The target is a DUF86 domain-containing protein from Archaea. The site lies mostly on helices, with loops at its edges, and mixes aromatic and aliphatic side chains with charged ones. The binder is a 64-residue miniprotein with an arginine-rich N-terminal loop and two helices.

Target sequence: MAKPSIKERIDEKIEQIDKFMEELYSSIPQSLELEDYKKDFKLKAICEHYFEKIIEAVEDLAFLVMNHKEFKYPEYENEIFDILYKNKIISEILTKKLKNAKGMRNFIAHQYGKIDDVLVYHAIFEELEKDINEFLDNIKEVMR

Starting binder: QRRFRRRNMSPEQLRELLMEVIEALEKILAELKKNKKGDDPEIDEQIEIVEDMLEMVEKKLAEV

The predicted pose of the binder on its target:
């Protein structure tokens, strides 16, 4: 099998993100009160797991797009979304939201004590679905 | 594939959640500042991220 092109890798990553999003949101209730979330350690594990996988895949996609468009490589990994913003691929607000999601993923990985369940709950139930779908739409548009 | 999941949280429930989010972020911020020993670029970056998160959540709370 020939190596996939960068464009094919971008398409595959978009499909992977869509799959992770579907798996996450089909595995959790459509609505759940914060106190019920705090009590459900299995649900918390699912949410944390998929949050990490989704944000990692979003970063991978951002790097693939940067490579395809031949943008300047960032000096720091956290600058990848700023590069997309400077090249008019994503909005300033979406840039901040994605950088915040990456920061939160890093807090989980660094284990600054137990991350407060309320932060993961807010991300999963209030923000992530909209932000990731908007990101994917922006990438699809620029790849047309 | 443009699925948008609707949340049926009342304005009062959303306000309470955002206030808890702010409280959690403030705890993280205080811990980061407490653990900072002089010039620590990694902790400085984390502080900036938390401050940006606070700003965005506070704006959302004001709009509820």
């Amino acid at each position: 099998m020939a190596k996939p092109s960068i464009k094919e890798r971008i398409d595959e990553k978009i499909e992977q993100i869509d799959k992770f999003m579907e798996e996450l949101y089909s595995s959790i209730p459509q609505s759940l009160e914060l106190e019920d979330y705090k009590k459900d350690f299995k649900l918390k594990a699912i949410c944390e797991h998929y949050f990490e996988k989704i944000i990692e895949a979003v970063e991978d996609l951002a790097f693939l797009v940067m490579n395809h468009k031949e943008f300047k490589y960032p000096e720091y990994e956290n600058e990848i979304f700023d590069i997309l913003y400077k090249n008019k691929i994503i909005s300033e607000i979406l840039t901040k939201k994605l950088k915040n999601a990456k920061g939160m993923r890093n807090f989980i990985a660094h284990q600054y004590g137990k991350i407060d369940d309320v932060l993961v709950y807010h991300a999963i139930f209030e923000e992530l679905e909209k932000d990731i779908n908007e990101f994917l739409d922006n990438i699809k548009e620029v790849m047309r | 594939q443009r699925r948008f999941r609707r949340r049926n949280m009342s304005p009062e429930q959303l306000r309470e959640l955002l206030m808890e989010v702010i409280e959690a972020l403030e705890k993280i911020l205080a811990e980061l500042k407490k653990n900072k020993k002089g010039d620590d670029p990694e902790i400085d970056e984390q502080i900036e991220i938390v401050e940006d998160m606070l700003e965005m959540v506070e704006k959302k709370l004001a709009e509820v």

All structures and binding effects here are computed, so experiments might show something different.

At the start, the binder's loop runs past target Tyr25, Gln30 and Phe125. Helix 1 lies against target Val118 to Glu126, and helix 2 against Lys96 to Phe107. Each step edits the incumbent, the best design so far, and is compared with it.

We begin with R7E. Binder Arg7, in the loop, packs against target Phe125 and hydrogen-bonds to its backbone. Once the edit is made, the binder is predicted to grip more loosely than the incumbent. No reliable pose emerges, and the edit is dropped. Glutamate cannot donate that hydrogen bond, and it may be repelled by the target's nearby Glu126 and Glu129.

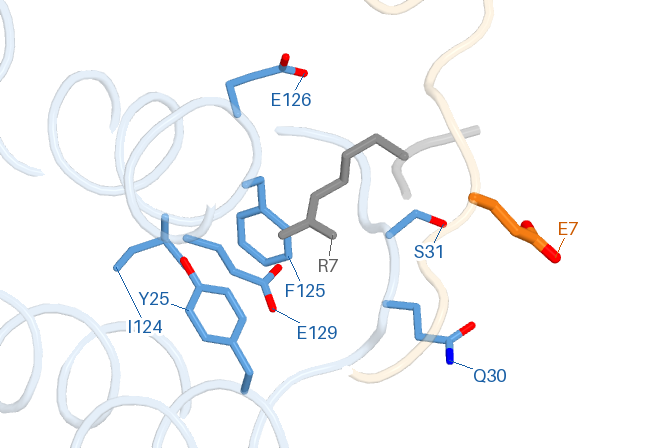
R7E near target Phe125, Glu126 and Glu129, with the old side chain gray, the new one orange and target residues blue. The close-ups each come from a single predicted structure, whose polar contacts are dashed; only those that persist from model to model count as bonds in the text.

Step 2 is R5Q. Binder Arg5 lies against target Tyr25, Gln30 and Glu129, with hydrogen bonds to Pro29 and Glu129. The edit is predicted to make no real difference to binding, so the incumbent stays. Gln5 only brushes Gln30 and Glu129, but binder Phe4 picks up target Met21, Tyr25 and a backbone hydrogen bond to Glu129, which may compensate.

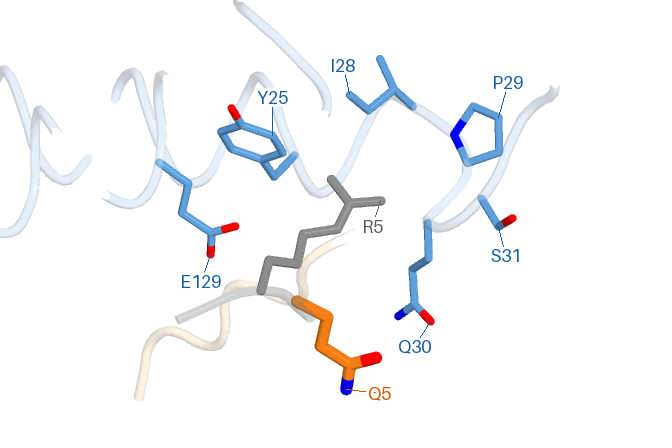
R5Q beside target Tyr25, Pro29, Gln30 and Glu129.

Step 3 is L17Y, on helix 1, where the leucine sits against target Tyr121, His122 and Glu126. Per the model, the edit boosts affinity, and it is carried forward. Tyr17 keeps those partners, reaches Leu34 and hydrogen-bonds to His122. A larger ring with a polar tip plausibly suits this partly polar patch. The pose also shifts, bringing binder Phe4 onto target Gln30, Ser31 and Phe125, so the benefit may not all be local.

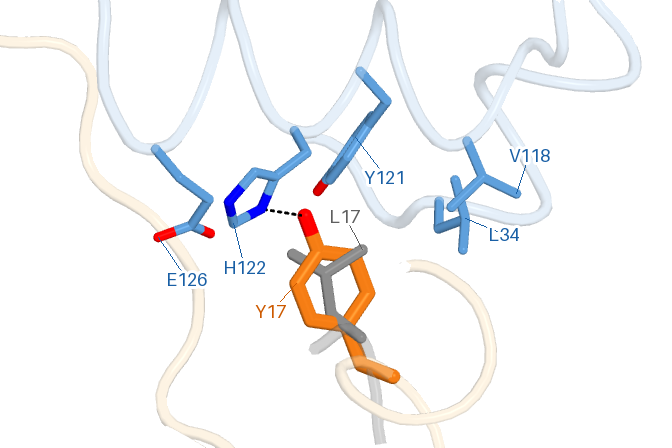
L17Y among target Leu34, Tyr121, His122 and Glu126.

Step 4, K27E, reverses the charge of a helix 1 residue that has no lasting contact with the target. The model says the interface weakens, and the edit is discarded. The variant has no dependable pose, and the contacts do not explain why.

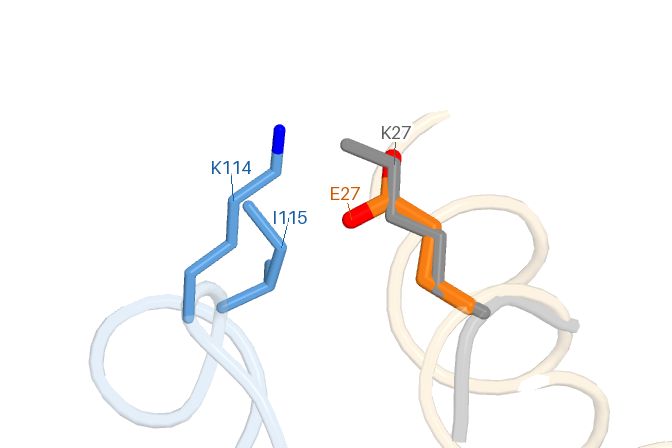
K27E near target Lys114 and Ile115.

Step 5 is I28L. Binder Ile28, on helix 1, rests against target Phe107 and Leu119. The variant's affinity is estimated to be much higher than the incumbent's, and it takes over. Leu28 keeps Phe107 but lets go of Leu119. Elsewhere, binder Met56 regains target Lys97, lost in step 3, and binder Leu32 leaves target Tyr112. These changes hardly explain so large a gain. Leucine, unbranched at the beta carbon, may fit the helix and this hydrophobic patch more comfortably.

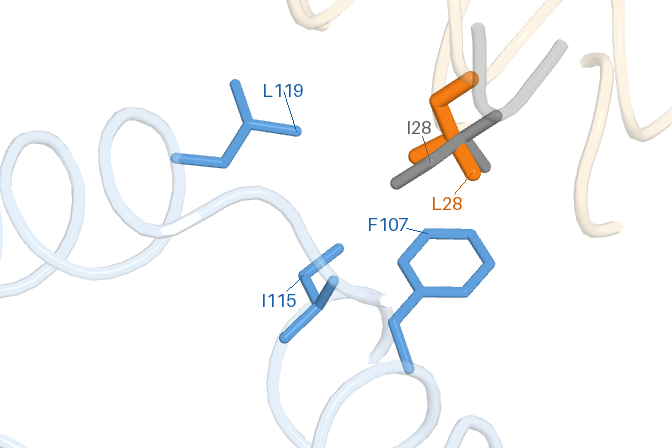
I28L beside target Phe107, Ile115 and Leu119.

Step 6 is F4N. By now binder Phe4 nestles among target Tyr25, Ile28, Gln30, Ser31, Leu32 and Phe125. According to the structural model, binding decreases sharply, and the edit is rejected. No trustworthy pose remains. Losing the ring's packing is one possible cause, though a single substitution cannot show that a ring is required.

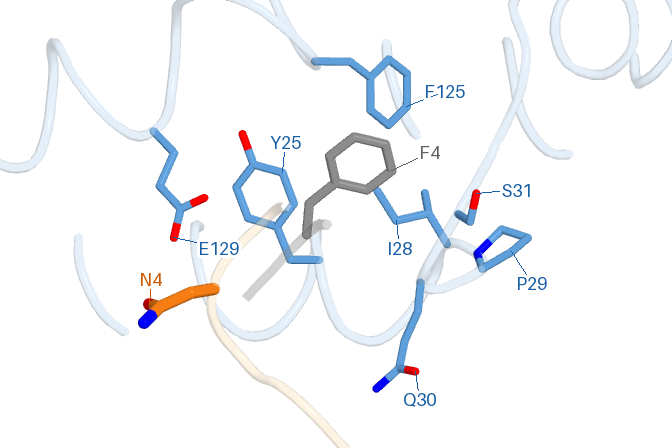
F4N near target Tyr25, Ile28, Gln30 and Phe125, with the variant laid onto the earlier design's pose.

Step 7 is R6Y+I49E. Binder Arg6, in the loop, forms a salt bridge with target Glu126, and Ile49, on helix 2, sits over target Gly103. With both edits, the predicted grip is far looser, so neither is kept. Tyr6 still touches Glu126 but cannot pair with its charge, and Glu49 only grazes Lys99, Asn100 and Gly103. The pose moves, and binder Phe4 loses part of its packing. Either the lost salt bridge or the new charge on helix 2 could be responsible.

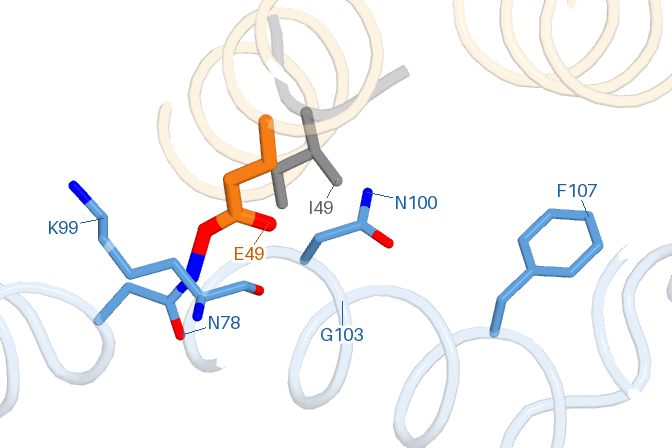
I49E near target Lys99, Asn100, Gly103 and Phe107.

Step 8 is D52F, on helix 2, where the aspartate scarcely reaches target Asn100. The edit is predicted to impair binding and is set aside. Phe52 leans on target Lys96, and binder Glu45 gains a salt bridge to target Lys99 while approaching the like-charged Asp82. Binder Gln46 and Ile49 lose target Phe107 and Gly103, respectively. The bulky ring may gain its contact at the expense of the helix's overall fit.

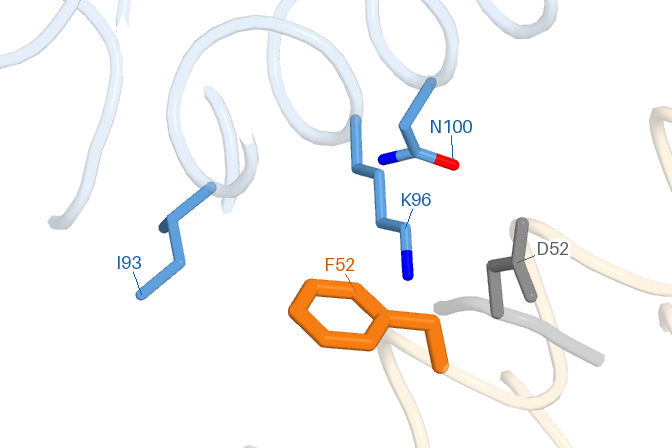
D52F near target Ile93, Lys96 and Asn100.

Step 9 is L18F+A24M, both on helix 1. Binder Leu18 just skims target His122, while Ala24 fits against target Asp116, Val118 and Leu119. Per the model, the pair lowers affinity greatly, and the incumbent stands. The variant finds no convincing pose. Methionine may crowd a space that suits alanine, but its effect cannot be separated from that of Phe18.

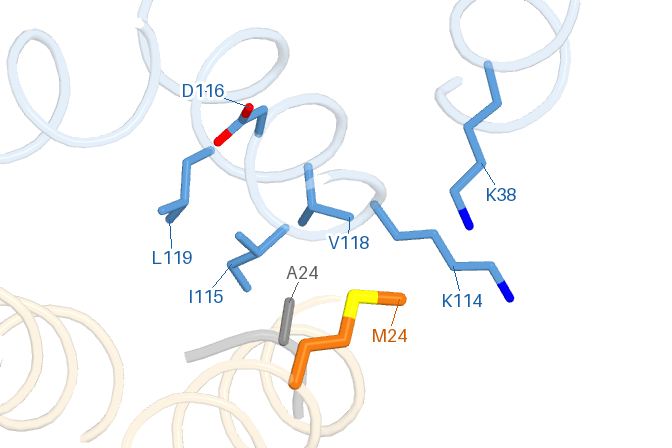
A24M against target Asp116, Val118 and Leu119.

Step 10 is D52S+K60Q, both on helix 2. Binder Asp52 has only slight contact with target Asn100, as does Lys60 with target His122 and Glu127. The model says the pair strengthens the interface, and both edits are carried forward. Ser52 hydrogen-bonds to Asn100, while Gln60 merely brushes His122. That bond is an attractive explanation, and a small polar residue would also avoid the bulk of Phe52. Still, neither edit is tested alone, so the credit belongs to the pair.

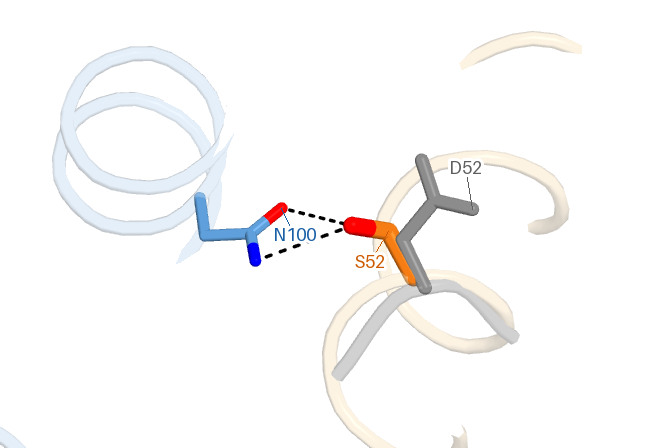
D52S beside target Asn100.

Step 11 is R5P. In the incumbent, binder Arg5 forms a main-chain hydrogen bond with the backbone of target Gln30. The variant's affinity is estimated to be close to the incumbent's, and it is not adopted. Pro5 makes only light contact with Gln30, and binder Phe4 loses target Ser31. Together with R5Q, this suggests that neither the arginine nor its hydrogen bond is essential.

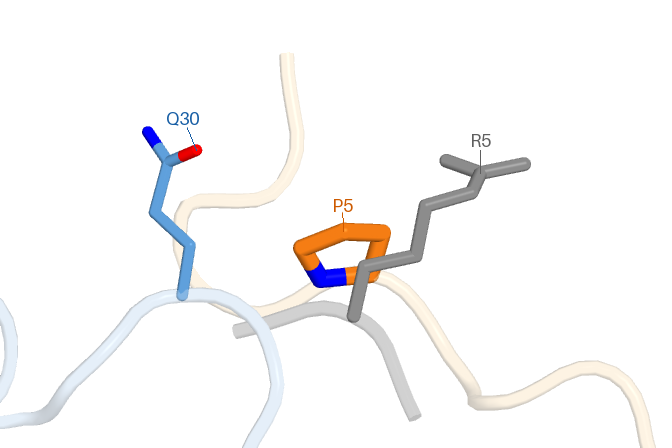
R5P beside target Gln30.

Step 12 is F4I, which replaces the ring lying among target Tyr25, Ile28, Gln30 to Leu32 and Phe125. According to the structural model, binding is essentially unaffected, and the incumbent remains. Ile4 does little more than graze Gln30. Evidently the ring's extensive packing is dispensable in this background, which warns us against judging a residue by its contacts alone.

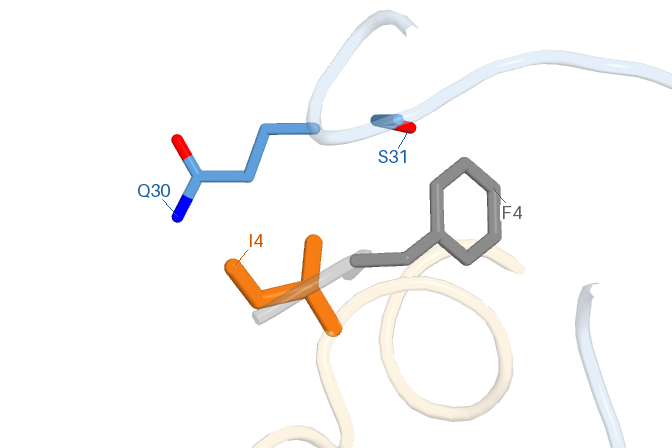
F4I near target Gln30 and Ser31, with the old binder laid onto the new pose.

Step 13 is F4N+R5P, removing both that ring and the neighboring arginine, whose backbone bonds to target Gln30. Once both edits are made, the binder is expected to hold about as tightly as the incumbent, which stays. The loop rearranges: Asn4 brushes target Phe125 and Glu126, Pro5 settles against Tyr121, Phe125 and Glu126, and binder Arg3 hydrogen-bonds to the backbone of target Tyr25. Binder Arg7 loses its salt bridge to target Glu33. Why is Asn4 tolerated now, unlike in step 6? Proline may offer another way to dock, but the incumbent has also gained D52S+K60Q since then.

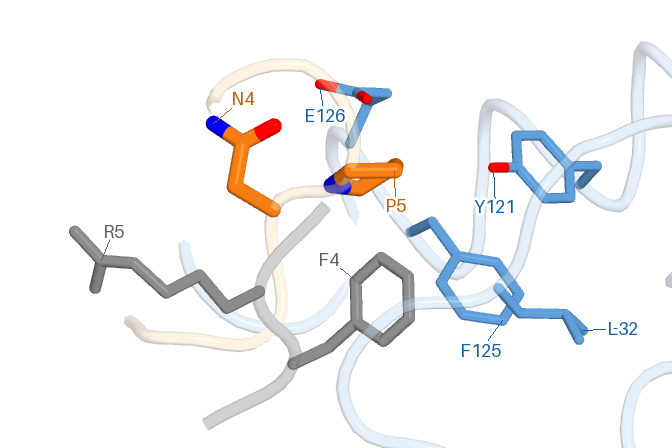
F4N+R5P near target Tyr121, Phe125 and Glu126, with the old binder laid onto the new pose.

Step 14 is I49T. Binder Ile49 now packs against target Lys99. No appreciable change in binding is predicted, and isoleucine is retained. Thr49 sits loosely by Lys99, Asn100 and Gly103. Glu49 was similarly loose in step 7, so lost packing here seems insufficient to explain that step's large drop.

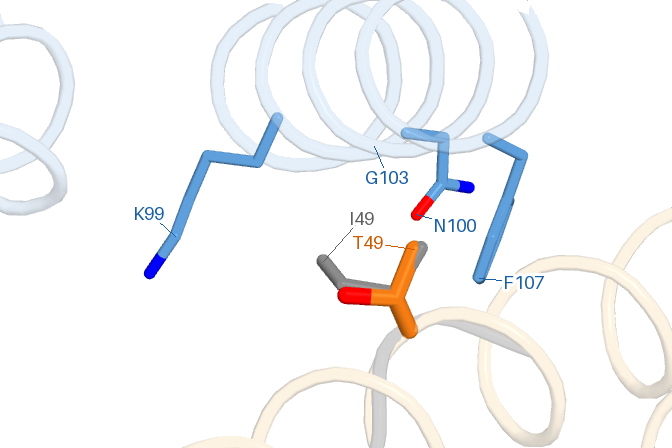
I49T near target Lys99, Asn100 and Gly103.

Step 15 is E42L, at a helix 2 position with no persistent target contact. Per the model, affinity hardly changes, and the edit is left behind. Leu42 finds no steady partner either, so its hydrophobic surface presumably adds nothing to the interface.

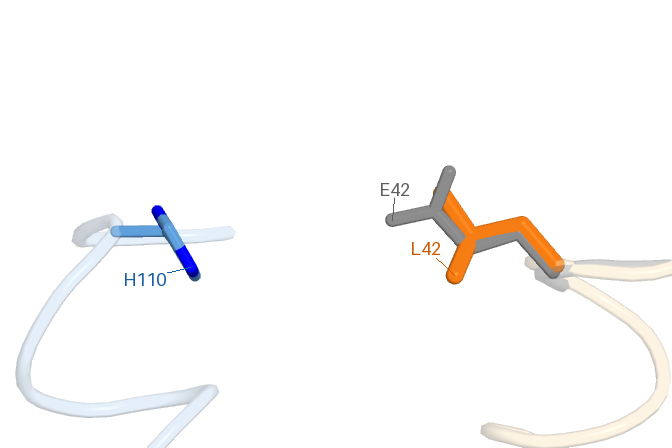
E42L near target His110.

Step 16 is E45G. Binder Glu45, on helix 2, lies against target Asn78 and hydrogen-bonds to it. The model says the interface holds up about equally well, and the incumbent is unchanged. Gly45 has no stable contact, which suggests that the bond is worth little, as is common for polar contacts that compete with water.

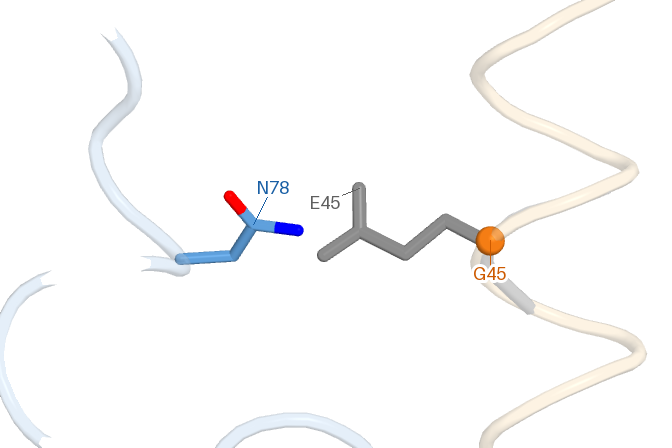
E45G near target Asn78.

Step 17 is F4Y, adding a hydroxyl to the ring that sits between the target's Tyr25 to Leu32 stretch and Phe125. Affinity is estimated to be near the incumbent's, so Phe4 stays. Tyr4 touches Gln30 and Phe125, and its backbone hydrogen-bonds to Glu129. Again, the loop seems to have several comparable arrangements.

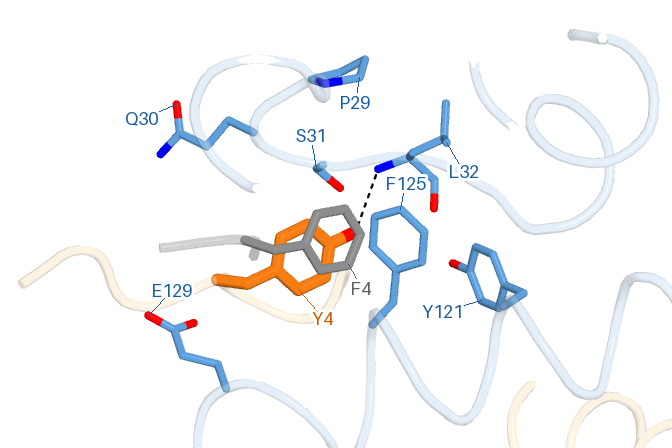
F4Y near target Gln30, Phe125 and Glu129.

Step 18 is R7L+A24N. Binder Arg7 forms a salt bridge with target Glu33, and Ala24 is tucked against target Asp116 and Leu119. According to the structural model, binding falls steeply, and the pair is rejected. Leu7 moves to target Tyr121, Asn24 contacts Asp116, Val118 and Leu119, and binder Phe4 trades target Tyr25, Gln30 and Ser31 for Glu129. Step 13 gives up the same salt bridge without a net penalty, which casts suspicion on crowding by Asn24. However, R7E alone is also unfavorable, so the cause remains open.

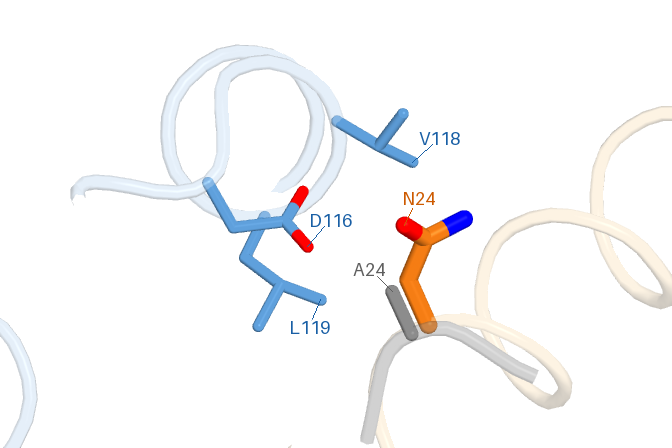
A24N against target Asp116, Val118 and Leu119.

The best design overall is the incumbent from step 10, carrying L17Y+I28L+D52S+K60Q. It is predicted to bind far better than the starting design, with a confidently modelled interface.

Final binder: QRRFRRRNMSPEQLREYLMEVIEALEKLLAELKKNKKGDDPEIDEQIEIVESMLEMVEKQLAEV

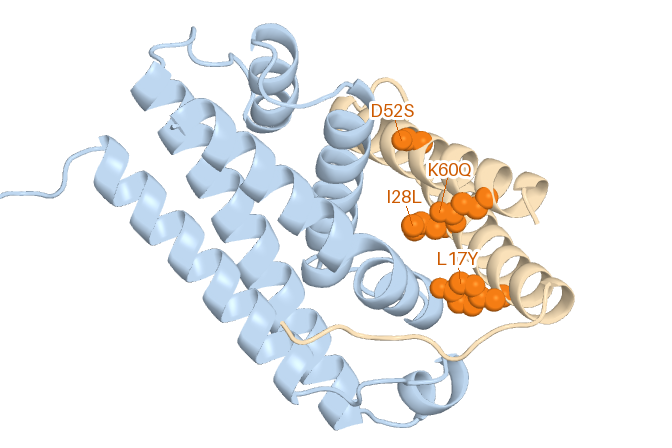
The whole final complex, with the target pale blue, the binder pale orange and side chains that differ from the start as orange spheres.

What does this target want from a binder? The predictions favor an interface built on the two helices. On helix 1, they favor tyrosine at binder position 17, packing near target Leu34 and Tyr121 and hydrogen-bonding to His122, and leucine at 28, against target Phe107 and Ile115. Binder Leu32, Gln46 and Val50 also cover Phe107, while Val21, Leu25, Met53 and Met56 add hydrophobic packing, though none of these is tested. On helix 2, a small polar serine at 52, facing target Asn100, is favored together with glutamine at 60.

The predictions argue against a bulky ring at binder position 52 and against glutamate at 7 or 27. Keeping Ala24 small, and keeping Arg6 and Arg7 opposite target Glu126 and Glu33, is prudent, although much of that evidence comes from paired edits. Binder positions 5, 42 and 45 tolerate the substitutions tried, and 49 accepts threonine. Position 4 accepts isoleucine or tyrosine, but asparagine there is tolerated only in the later design with Pro5.